Substitutions in an antibody Fv directed at YtxJ

The site on YtxJ, a bacillithiol system redox-active protein from Acidobacteriota, posed a mixed chemical problem. Carboxylates and serine hydroxyls lay beside hydrophobic side chains, so a binder had to replace the water around polar groups while also fitting nonpolar surface. All structures and binding effects described here were computed, and none was measured.

Target: MKAQFKEFYEVEKLEELFKASHNKPVVFFKHSMTCPISKNVLREIAEVDSEIWLMVVQDARKVSNAFAEKTGIKHESPQTVVIKDGKPIYNASHYDATASDVESVISEFEAVK

Starting Fv: VH: EVQLVESGGGLVQPGGSLRLSCAASGLTFNGNFMRWVRQAPGKGLEWVSLILSSGRTVYADSVKGRFIISRHNSKNILYLQMNSLRAEDTAVYFCARKDKGLKYEVWGQGTAVTVSA VL: DIQLTQSPSFLSASVGDRVTITCRASQGINKYAAWYQQKPGRAPKLLIYAASNLASGVPSRFSGSGSGTVFTLTISSLQPEDFATYYCQQHRKFPYTFGQGTKLEIK

Computed backbone of the complex, before any changes:
């Protein structure tokens, strides 16, 4: 597991993360604790070498709903979304999400070393 | 069960245009990842373009600025508009998408494009 | 772009043989390599994803290994239906480039 999962619950934090997306891509994952598909996709996404901001829908319904409203992306769980410059540059629901695609999307904005 | 069928290939002169279609049958979900891959006669596979579920498009350098990938949301059709065609664009064009995560992929049969004077 | 070089480009082998095909990437691609089989006149078929995972419906005689820059596809006991061209592909960075292919003929 390479991902650093970070839970959050507040719309204020969501706004912070969207602002931060102007510096580098921000990875969000909507997780359902009761969904077998969500558990499987979480394990897949755990291979992404990045911070991943986790919305556990059972505990974070308000912020999960705010995310859908802010992005215009229909809520689903599991759902993987990458935000850059305040806009979605990747979204995938259920088994459509793969670690390799997320890493490819992130790497396009990787700073020159 | 998802099936992909390409159409729109044919013979065209250099500088001309063609639009390829890839019709998907079966259930369609947001987030399905679709792409074009081509194969020149007697040659290997070349990745051409993809469209992410977000609508973001990515192209191989050899086609960037000339080809436009797009998708019809309600019809589940993937398009490839090919402009300013060159002889080196001669190939069979396949569309493909991932299914069941990475464990399975669906490919069409291909549609042949010939660019010749 | 990440270049993938396959070796050998051509291979002839007998039914029952163990066959290994190597794919070398010009830069690290983690485990994000896939292997495809293609028969003449047909679309490619996914065999292996994420370096070592067997795709759905693929016989267990196929296996993959590797990480970083070097990856292998192995067929443990070659069958007559395995004659085909094999391609590796990387999914680490766009464009998702393919190797040049390895043509496998069965004696």
């Amino acid at each position: 597991m390479k991902a650093q999962f970070k839970e959050f619950y507040e719309v204020e934090k969501l706004e912070e993360l969207f602002k931060a997306s102007h510096n580098k891509p921000v990875v969000f994952f909507k997780h359902s604790m009761t969904c077998p598909i969500s558990k499987n996709v979480l394990r897949e996404i755990a291979e992404v070498d990045s911070e991943i901001w986790l919305m556990v829908v059972q505990d974070a319904r308000k912020v999960s709903n705010a995310f859908a409203e802010k992005t215009g992306i229909k809520h689903e769980s599991p759902q993987t979304v990458v935000i850059k410059d305040g806009k979605p540059i990747y979204n995938a629901s259920h088994y459509d999400a793969t670690a390799s695609d997320v890493e490819s999307v992130i790497s396009e904005f990787e700073a020159v070393k | 069960e998802v099936q992909l069928v390409e159409s729109g290939g044919g013979l065209v002169q250099p500088g001309g245009s063609l639009r390829l279609s890839c019709a998907a049958s079966g259930l369609t979900f947001n987030g399905n990842f679709m792409r074009w891959v081509r194969q020149a006669p007697g040659k290997g596979l070349e990745w051409v373009s993809l469209i992410l579920s977000s609508g973001r498009t990515v192209y191989a350098d050899s086609v960037k600025g000339r080809f436009i990938i797009s998708r019809h949301n309600s019809k589940n059709i993937l398009y490839l508009q090919m402009n300013s065609l060159r002889a080196e664009d001669t190939a069979v064009y396949f569309c493909a998408r991932k299914d069941k995560g990475l464990k399975y992929e669906v490919w069409g049969q291909g549609t042949a494009v010939t660019v010749s004077a | 772009d990440i270049q993938l070089t396959q070796s050998p480009s051509f291979l002839s082998a007998s039914v029952g043989d163990r066959v290994t095909i190597t794919c070398r990437a010009s830069q690290g691609i983690n485990k994000y390599a896939a292997w495809y089989q293609q028969k003449p006149g047909r679309a490619p078929k996914l065999l292996i994803y994420a370096a070592s995972n067997l795709a759905s419906g693929v016989p267990s005689r196929f296996s993959g290994s590797g990480s970083g820059t070097v990856f292998t596809l192995t067929i443990s006991s070659l069958q007559p239906e395995d004659f085909a061209t094999y391609y590796c592909q990387q999914h680490r960075k766009f464009p998702y480039t393919f190797g040049q292919g390895t043509k496998l003929e069965i004696k």

Numbering was sequential along each chain. HC and LC mark the binder's heavy and light chains, and unmarked residues are the target's. Each variant was compared with the parent, the best design up to that point.

1. The first variant combined HC F33Q, R56Y, D99I and G101R. HC Phe33 had grazed Asp101, HC Arg56 had paired with Glu108, HC Asp99 had lacked lasting contacts, and HC Gly101 had hydrogen-bonded to Tyr95, backbone to backbone. The predicted effect on affinity was beneficial, and this became the parent. HC Gln33 hydrogen-bonded to Asp101, while HC Tyr56 lay against Ile89, Glu108 and Phe109 and hydrogen-bonded to Glu108. HC Arg101 rested on Tyr95, and HC Ile99 stayed uninvolved. Better matching of polar and nonpolar groups probably helped, though no substitution was isolated.

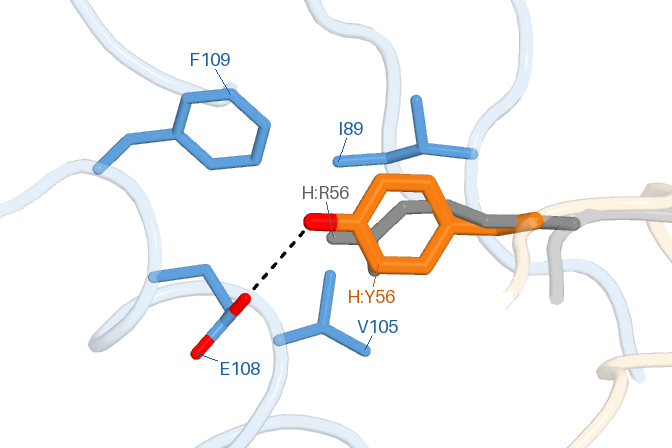
HC R56Y beside Ile89, Val105, Glu108 and Phe109, with the old side chain gray, the new one orange and target residues blue. The close-ups each come from a single predicted structure, whose polar contacts are dashed; the text follows the consensus of the predictions, so the two can differ.

2. HC N30D and Y104K replaced residues without persistent target contacts. Together they were predicted to improve binding and were carried forward. HC Asp30 sat near the like-charged Asp96, and HC Lys104 remained off the target, so neither explained the gain directly. Elsewhere, HC Lys100 gained hydrogen bonds to the Tyr95 and Ala97 backbone, and LC His91 traded one with Ser104 for one with Ser100.

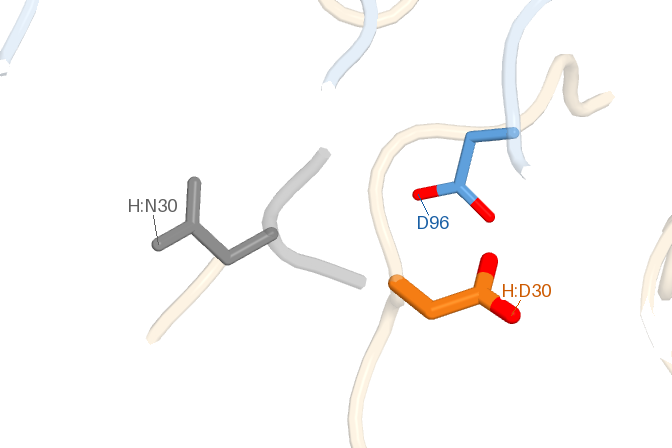
HC N30D near Asp96, with the old binder superposed on the new pose.

3. HC D30K and Y56R accompanied LC K31H and Y32K. HC Asp30 had neighbored Asp96, HC Tyr56 had covered Ile89, Glu108 and Phe109, LC Lys31 had paired with Glu47, and LC Tyr32 had rested on Ser100. Against the parent, the modelled hold was far looser. The pose changed, with LC Lys32 reaching Ser107 and Glu110, LC His31 disengaged, and HC Lys30 and Arg56 only skimming the target. The added positive charge apparently could not replace the lost contacts.

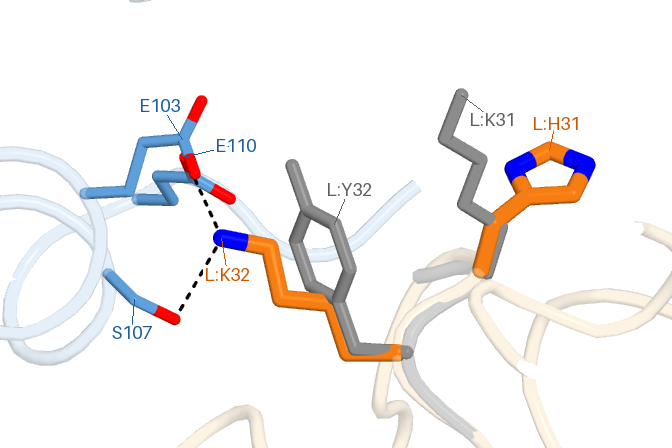
LC Y32K and K31H with Glu103, Ser107 and Glu110, the old binder superposed on the new pose.

4. HC K100P removed a lysine that had paired with Glu44, hydrogen-bonded to the Tyr95 and Ala97 backbone, and touched Ala97 and Thr98. The prediction was favorable, and this became the parent. HC Pro100 nestled against Asp96 and Thr98, HC Arg101 gained a salt bridge to Asp96, and LC His91 recovered its bond to Ser104, although LC Tyr96 lost its bond to Asp101. Proline restricts the backbone and may have held CDR-H3 in a complementary shape.

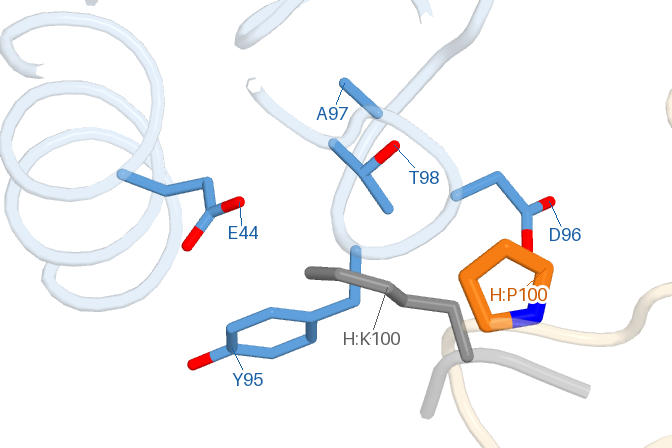
HC K100P with Glu44 and the stretch from Tyr95 to Thr98.

5. LC Y32N replaced the ring lying against Ser100 with a small amide. The expected effect on affinity was detrimental. LC Asn32 only brushed Ser100 and Glu103, and the salt bridges from LC Lys31 to Glu47 and LC Arg92 to Glu103 disappeared. The tyrosine probably both filled space and supported its neighbors.

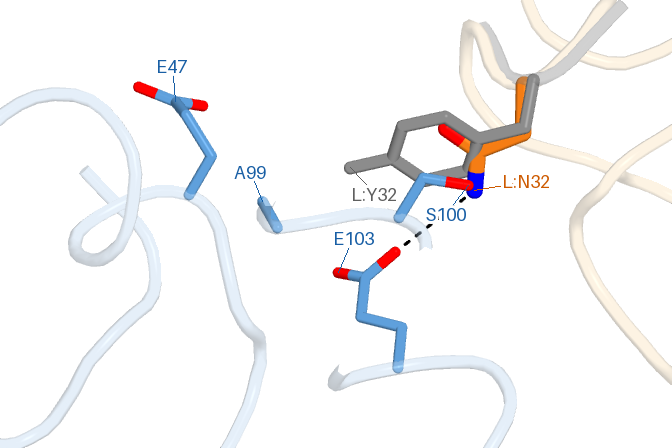
LC Y32N with Glu47, Ala99, Ser100 and Glu103.

6. HC Y56I joined LC Y32Q, K93S and Y96N. HC Tyr56 had covered Ile89, Glu108 and Phe109, while LC Tyr32, Lys93 and Tyr96 had met Ser100, Ser107 and Ser104, respectively. The set was predicted to impair binding severely. No reliable complex emerged, so contacts offered no explanation, though stripping rings from both chains was a plausible cause.

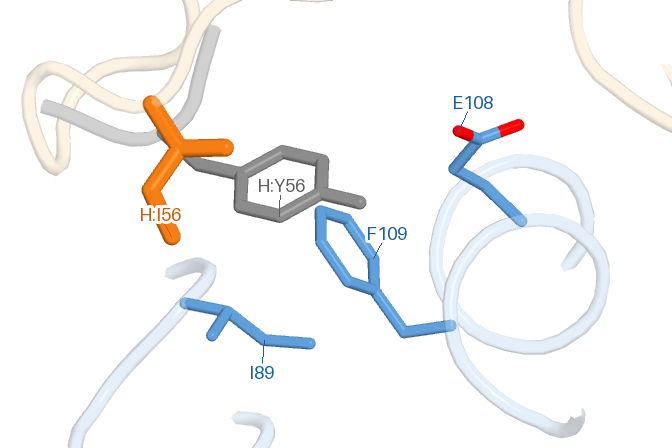
HC Y56I with Ile89, Glu108 and Phe109.

7. LC R92G removed a side chain that had paired with Glu103 and hydrogen-bonded to Ser107. The modelled hold was about as firm as that of the parent, which was kept. LC Gly92 preserved the backbone hydrogen bond to Ser104, while the arginine's other contacts and some elsewhere vanished. The salt bridge may have barely repaid the cost of desolvating its charges.

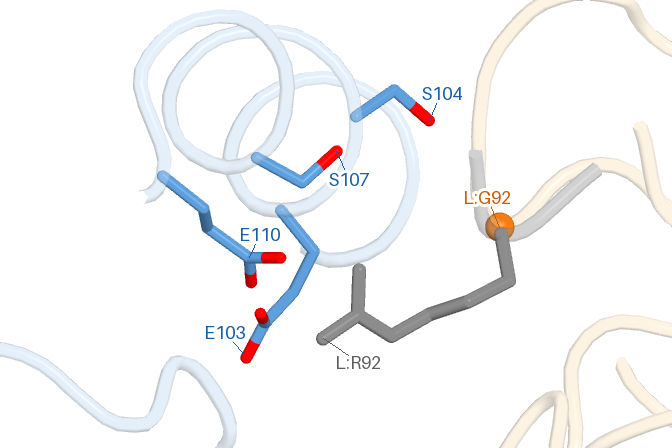
LC R92G with Glu103, Ser104, Ser107 and Glu110.

8. HC Y56K and LC Y32W replaced the tyrosines at the Ile89 patch and at Ser100, respectively. The pair was computed to be unfavorable for binding. LC Trp32 spread across Glu47, Ala99, Ser100 and Glu103, but HC Lys56 offered only a salt bridge to Glu108, and HC Ser54 left Ile89. Lost nonpolar coverage may have been responsible, although the tryptophan's own effect was unresolved.

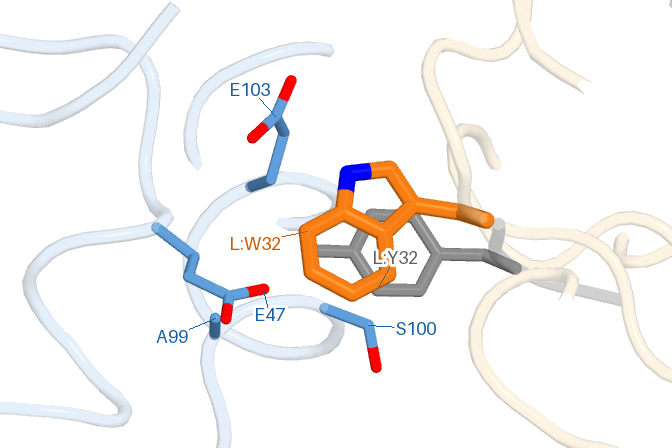
LC Y32W with Glu47, Ala99, Ser100 and Glu103.

9. HC S54N, K98L and L102R came with LC K93N. HC Ser54 had touched Ile89 and Tyr90 and bonded to the Ile89 backbone, HC Lys98 had paired with Asp101, HC Leu102 had been unengaged, and LC Lys93 had touched Ser107. The predicted effect on affinity was strongly detrimental. HC Asn54 moved to Asn91, HC Leu98 and Arg102 made no lasting contacts, and HC Tyr56 lost Glu108. LC Asn93 bonded to Ser104 and Ser107, apparently too little to offset the displaced CDR-H2 and missing salt bridge.

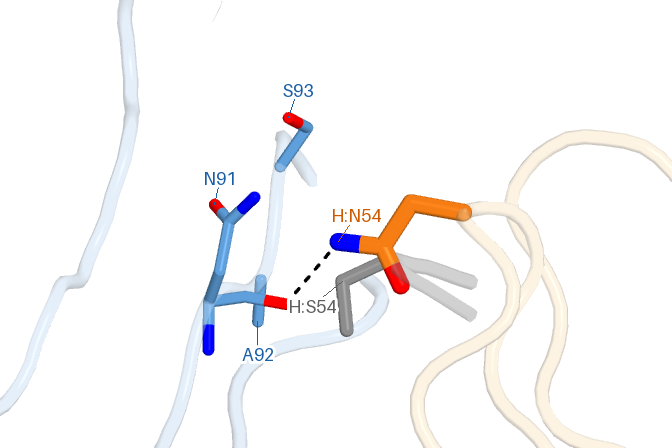
HC S54N with Asn91, Ala92 and Ser93, the old binder superposed on the new pose.

10. HC N32T and L52I altered residues that had lightly touched Asp96 and the Ile89, Tyr90 and Val105 cluster, respectively. Binding was predicted to be greatly impaired. HC Thr32 still grazed Asp96, HC Ile52 settled against Tyr90, and HC Lys98 gained a hydrogen bond to Thr98. These contacts did not explain the loss; beta branching may have strained the loops.

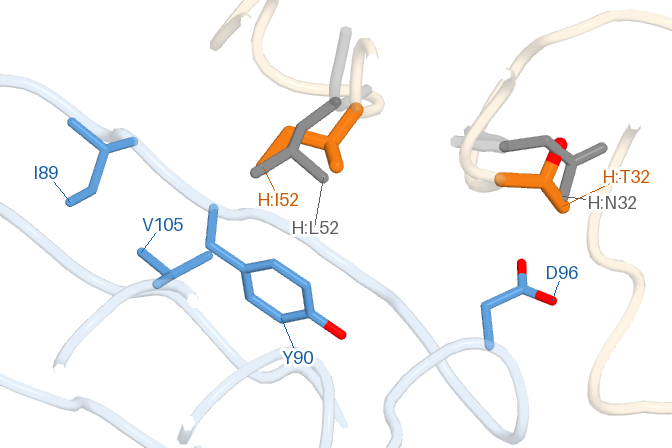
HC L52I and N32T with Ile89, Tyr90, Asp96 and Val105.

11. HC L52F enlarged the leucine skimming Ile89, Tyr90 and Val105, while LC Y32N shortened the residue against Ser100. The modelled hold was looser than the parent's. HC Phe52 contacted Tyr90, Asp101 and Val105, and LC Asn32 touched Ser100, but HC Tyr56 lost Glu108 and HC Arg101 lost its bridge to Asp96. Since LC Y32N alone had been unfavorable, the phenylalanine could be said only not to have rescued it.

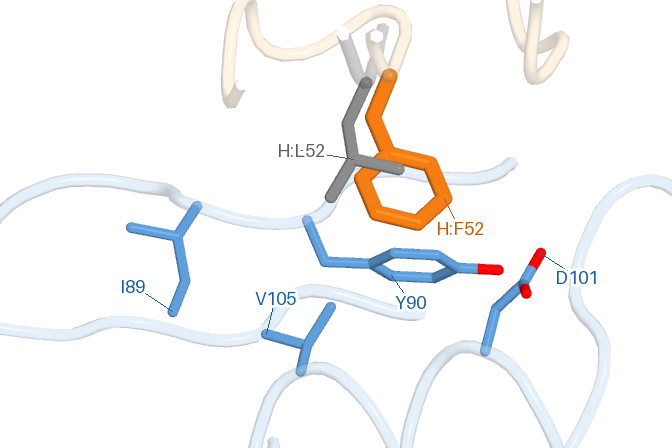
HC L52F with Ile89, Tyr90, Asp101 and Val105.

12. HC Y56F and P100Y joined LC Y32V and Y96G. HC Tyr56 and LC Tyr96 had hydrogen-bonded to Glu108 and Ser104, respectively, HC Pro100 had met Asp96 and Thr98, and LC Tyr32 had met Ser100. The prediction was highly unfavorable. The Fv could not be placed with confidence, perhaps because it lost loop restraint, hydroxyls and light-chain rings together.

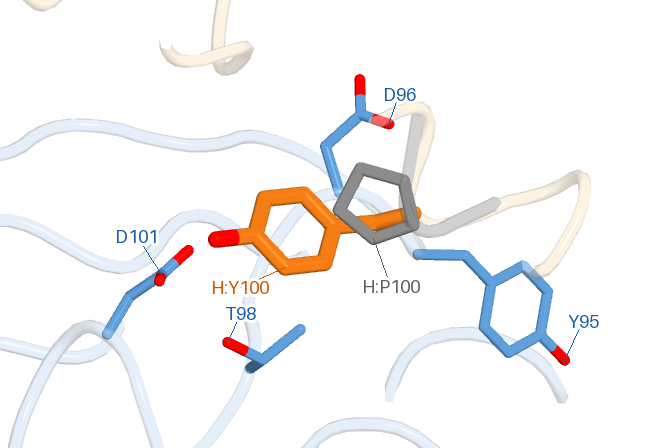
HC P100Y with Tyr95, Asp96, Thr98 and Asp101, the variant superposed on the parent's pose.

13. HC S53L accompanied LC N30Q, H91Q and F94Y. HC Ser53 had bonded to Asn91, LC Asn30 had grazed Lys2, LC His91 had bonded to Ser100 and Ser104, and LC Phe94 had covered Ser104, Val105 and Glu108. Essentially no effect on affinity was expected, and the parent stayed. HC Leu53 and LC Gln30 made only slight contact, but LC Gln91 kept the backbone bonds and LC Tyr94 covered the same residues. Preserving those features probably sufficed, perhaps aided by HC Lys98 newly engaging Thr98.

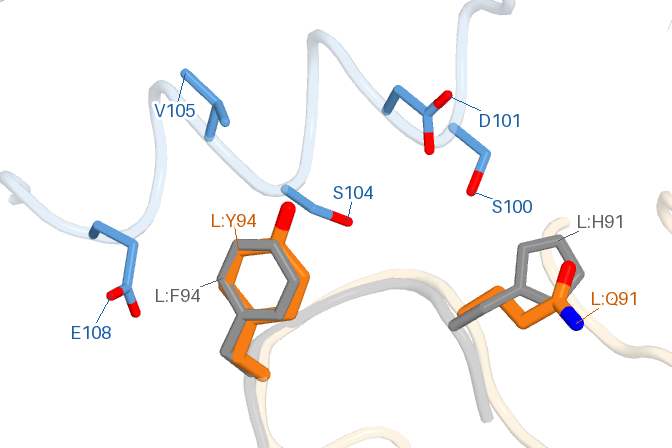
LC F94Y and H91Q with Ser100, Asp101, Ser104, Val105 and Glu108.

14. HC Q33P and Y56R replaced the amide bonded to Asp101 and the ring over Ile89, Glu108 and Phe109. They were predicted to impair binding greatly. HC Pro33 only brushed Asp96 and Asp101, HC Arg56 paired with Glu108, and HC Ser53 and Ser54 lost their bonds to the target's backbone. Proline cannot donate a hydrogen bond, and CDR-H2 seemed to have loosened as well.

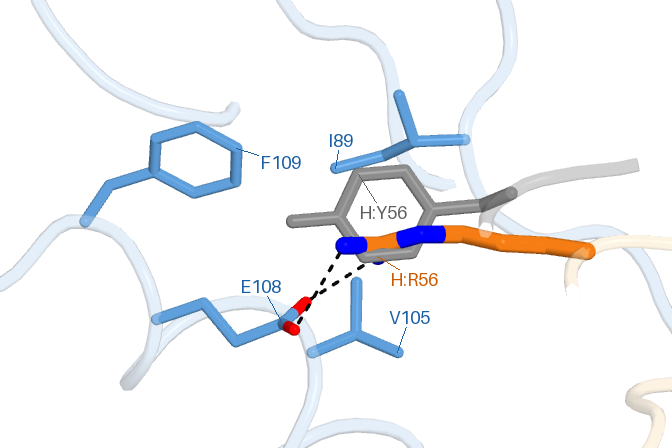
HC Y56R with Ile89, Val105, Glu108 and Phe109.

15. HC G31K, Q33N and L52I were combined with LC H91L. HC Gly31 had grazed Asp96, HC Gln33 had bonded to Asp101, HC Leu52 had skimmed the Tyr90 cluster, and LC His91 had bonded to Ser100 and Ser104. The modelled hold was much looser than the parent's. No dependable pose was found, leaving the cause open, although the shorter amide may have fallen short of Asp101.

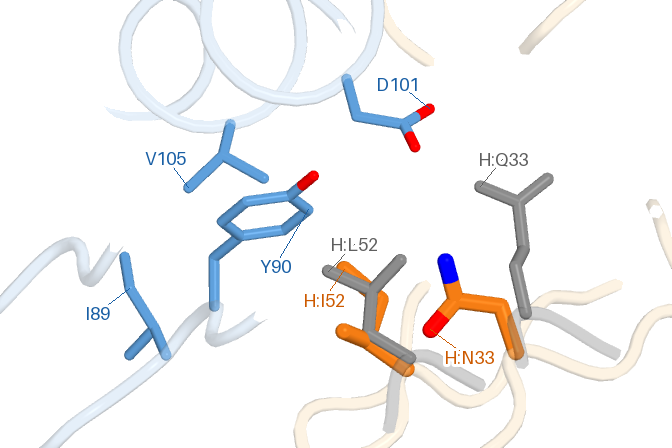
HC Q33N and L52I with Ile89, Tyr90, Asp101 and Val105, the variant superposed on the parent's pose.

16. HC Q33D, S54D and P100L came with LC Y32R. HC Gln33 had engaged Asp101, HC Ser54 had met Ile89 and Tyr90, HC Pro100 had met Asp96 and Thr98, and LC Tyr32 had met Ser100. The computed outcome for binding was strongly unfavorable. The binding position was uncertain, but carboxylates facing Asp101 and a nonpolar patch would plausibly have been costly.

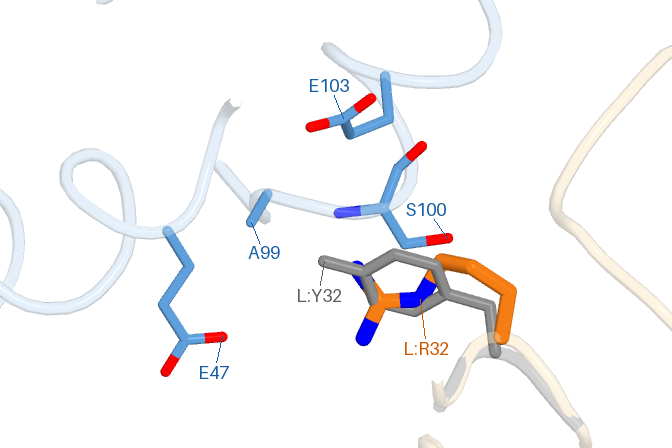
LC Y32R with Glu47, Ala99, Ser100 and Glu103, the variant superposed on the parent's pose.

The best design was variant 4, carrying HC N30D, F33Q, R56Y, D99I, K100P, G101R and Y104K with the original light chain. It was predicted to bind far better than the starting Fv, through a confidently modelled interface.

Final Fv: VH: EVQLVESGGGLVQPGGSLRLSCAASGLTFDGNQMRWVRQAPGKGLEWVSLILSSGYTVYADSVKGRFIISRHNSKNILYLQMNSLRAEDTAVYFCARKIPRLKKEVWGQGTAVTVSA VL: DIQLTQSPSFLSASVGDRVTITCRASQGINKYAAWYQQKPGRAPKLLIYAASNLASGVPSRFSGSGSGTVFTLTISSLQPEDFATYYCQQHRKFPYTFGQGTKLEIK

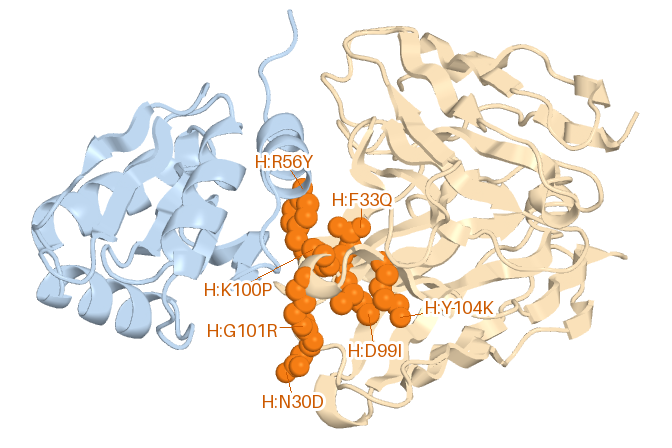
The final complex, with the target pale blue, the binder pale orange and side chains differing from the start as orange spheres.

The predictions favored a binder offering rings to the target's packing surfaces and hydrogen-bond donors to its carboxylates. Tyrosine suited HC 56, over Ile89, Glu108 and Phe109, and LC 32, against Ser100, while aromatics at LC 94 and 96 covered the helix around Ser104. Asp101 was met by HC Gln33 and Lys98, and the Asp96 loop by the rigid HC Pro100 and cationic HC Arg101. Small serines at HC 53 and 54 bonded to the target's strand, though HC 53 tolerated leucine in one combination. At LC 91 and 92, backbone bonds appeared to matter more than side chains.

The predictions argued against shrinking LC Tyr32 to asparagine, and against trading a tyrosine ring for a salt bridge. Replacing HC Gln33 or introducing isoleucine at HC 52 also accompanied large predicted losses. Except for LC Y32N, these warnings rested on combined substitutions and were correspondingly less certain.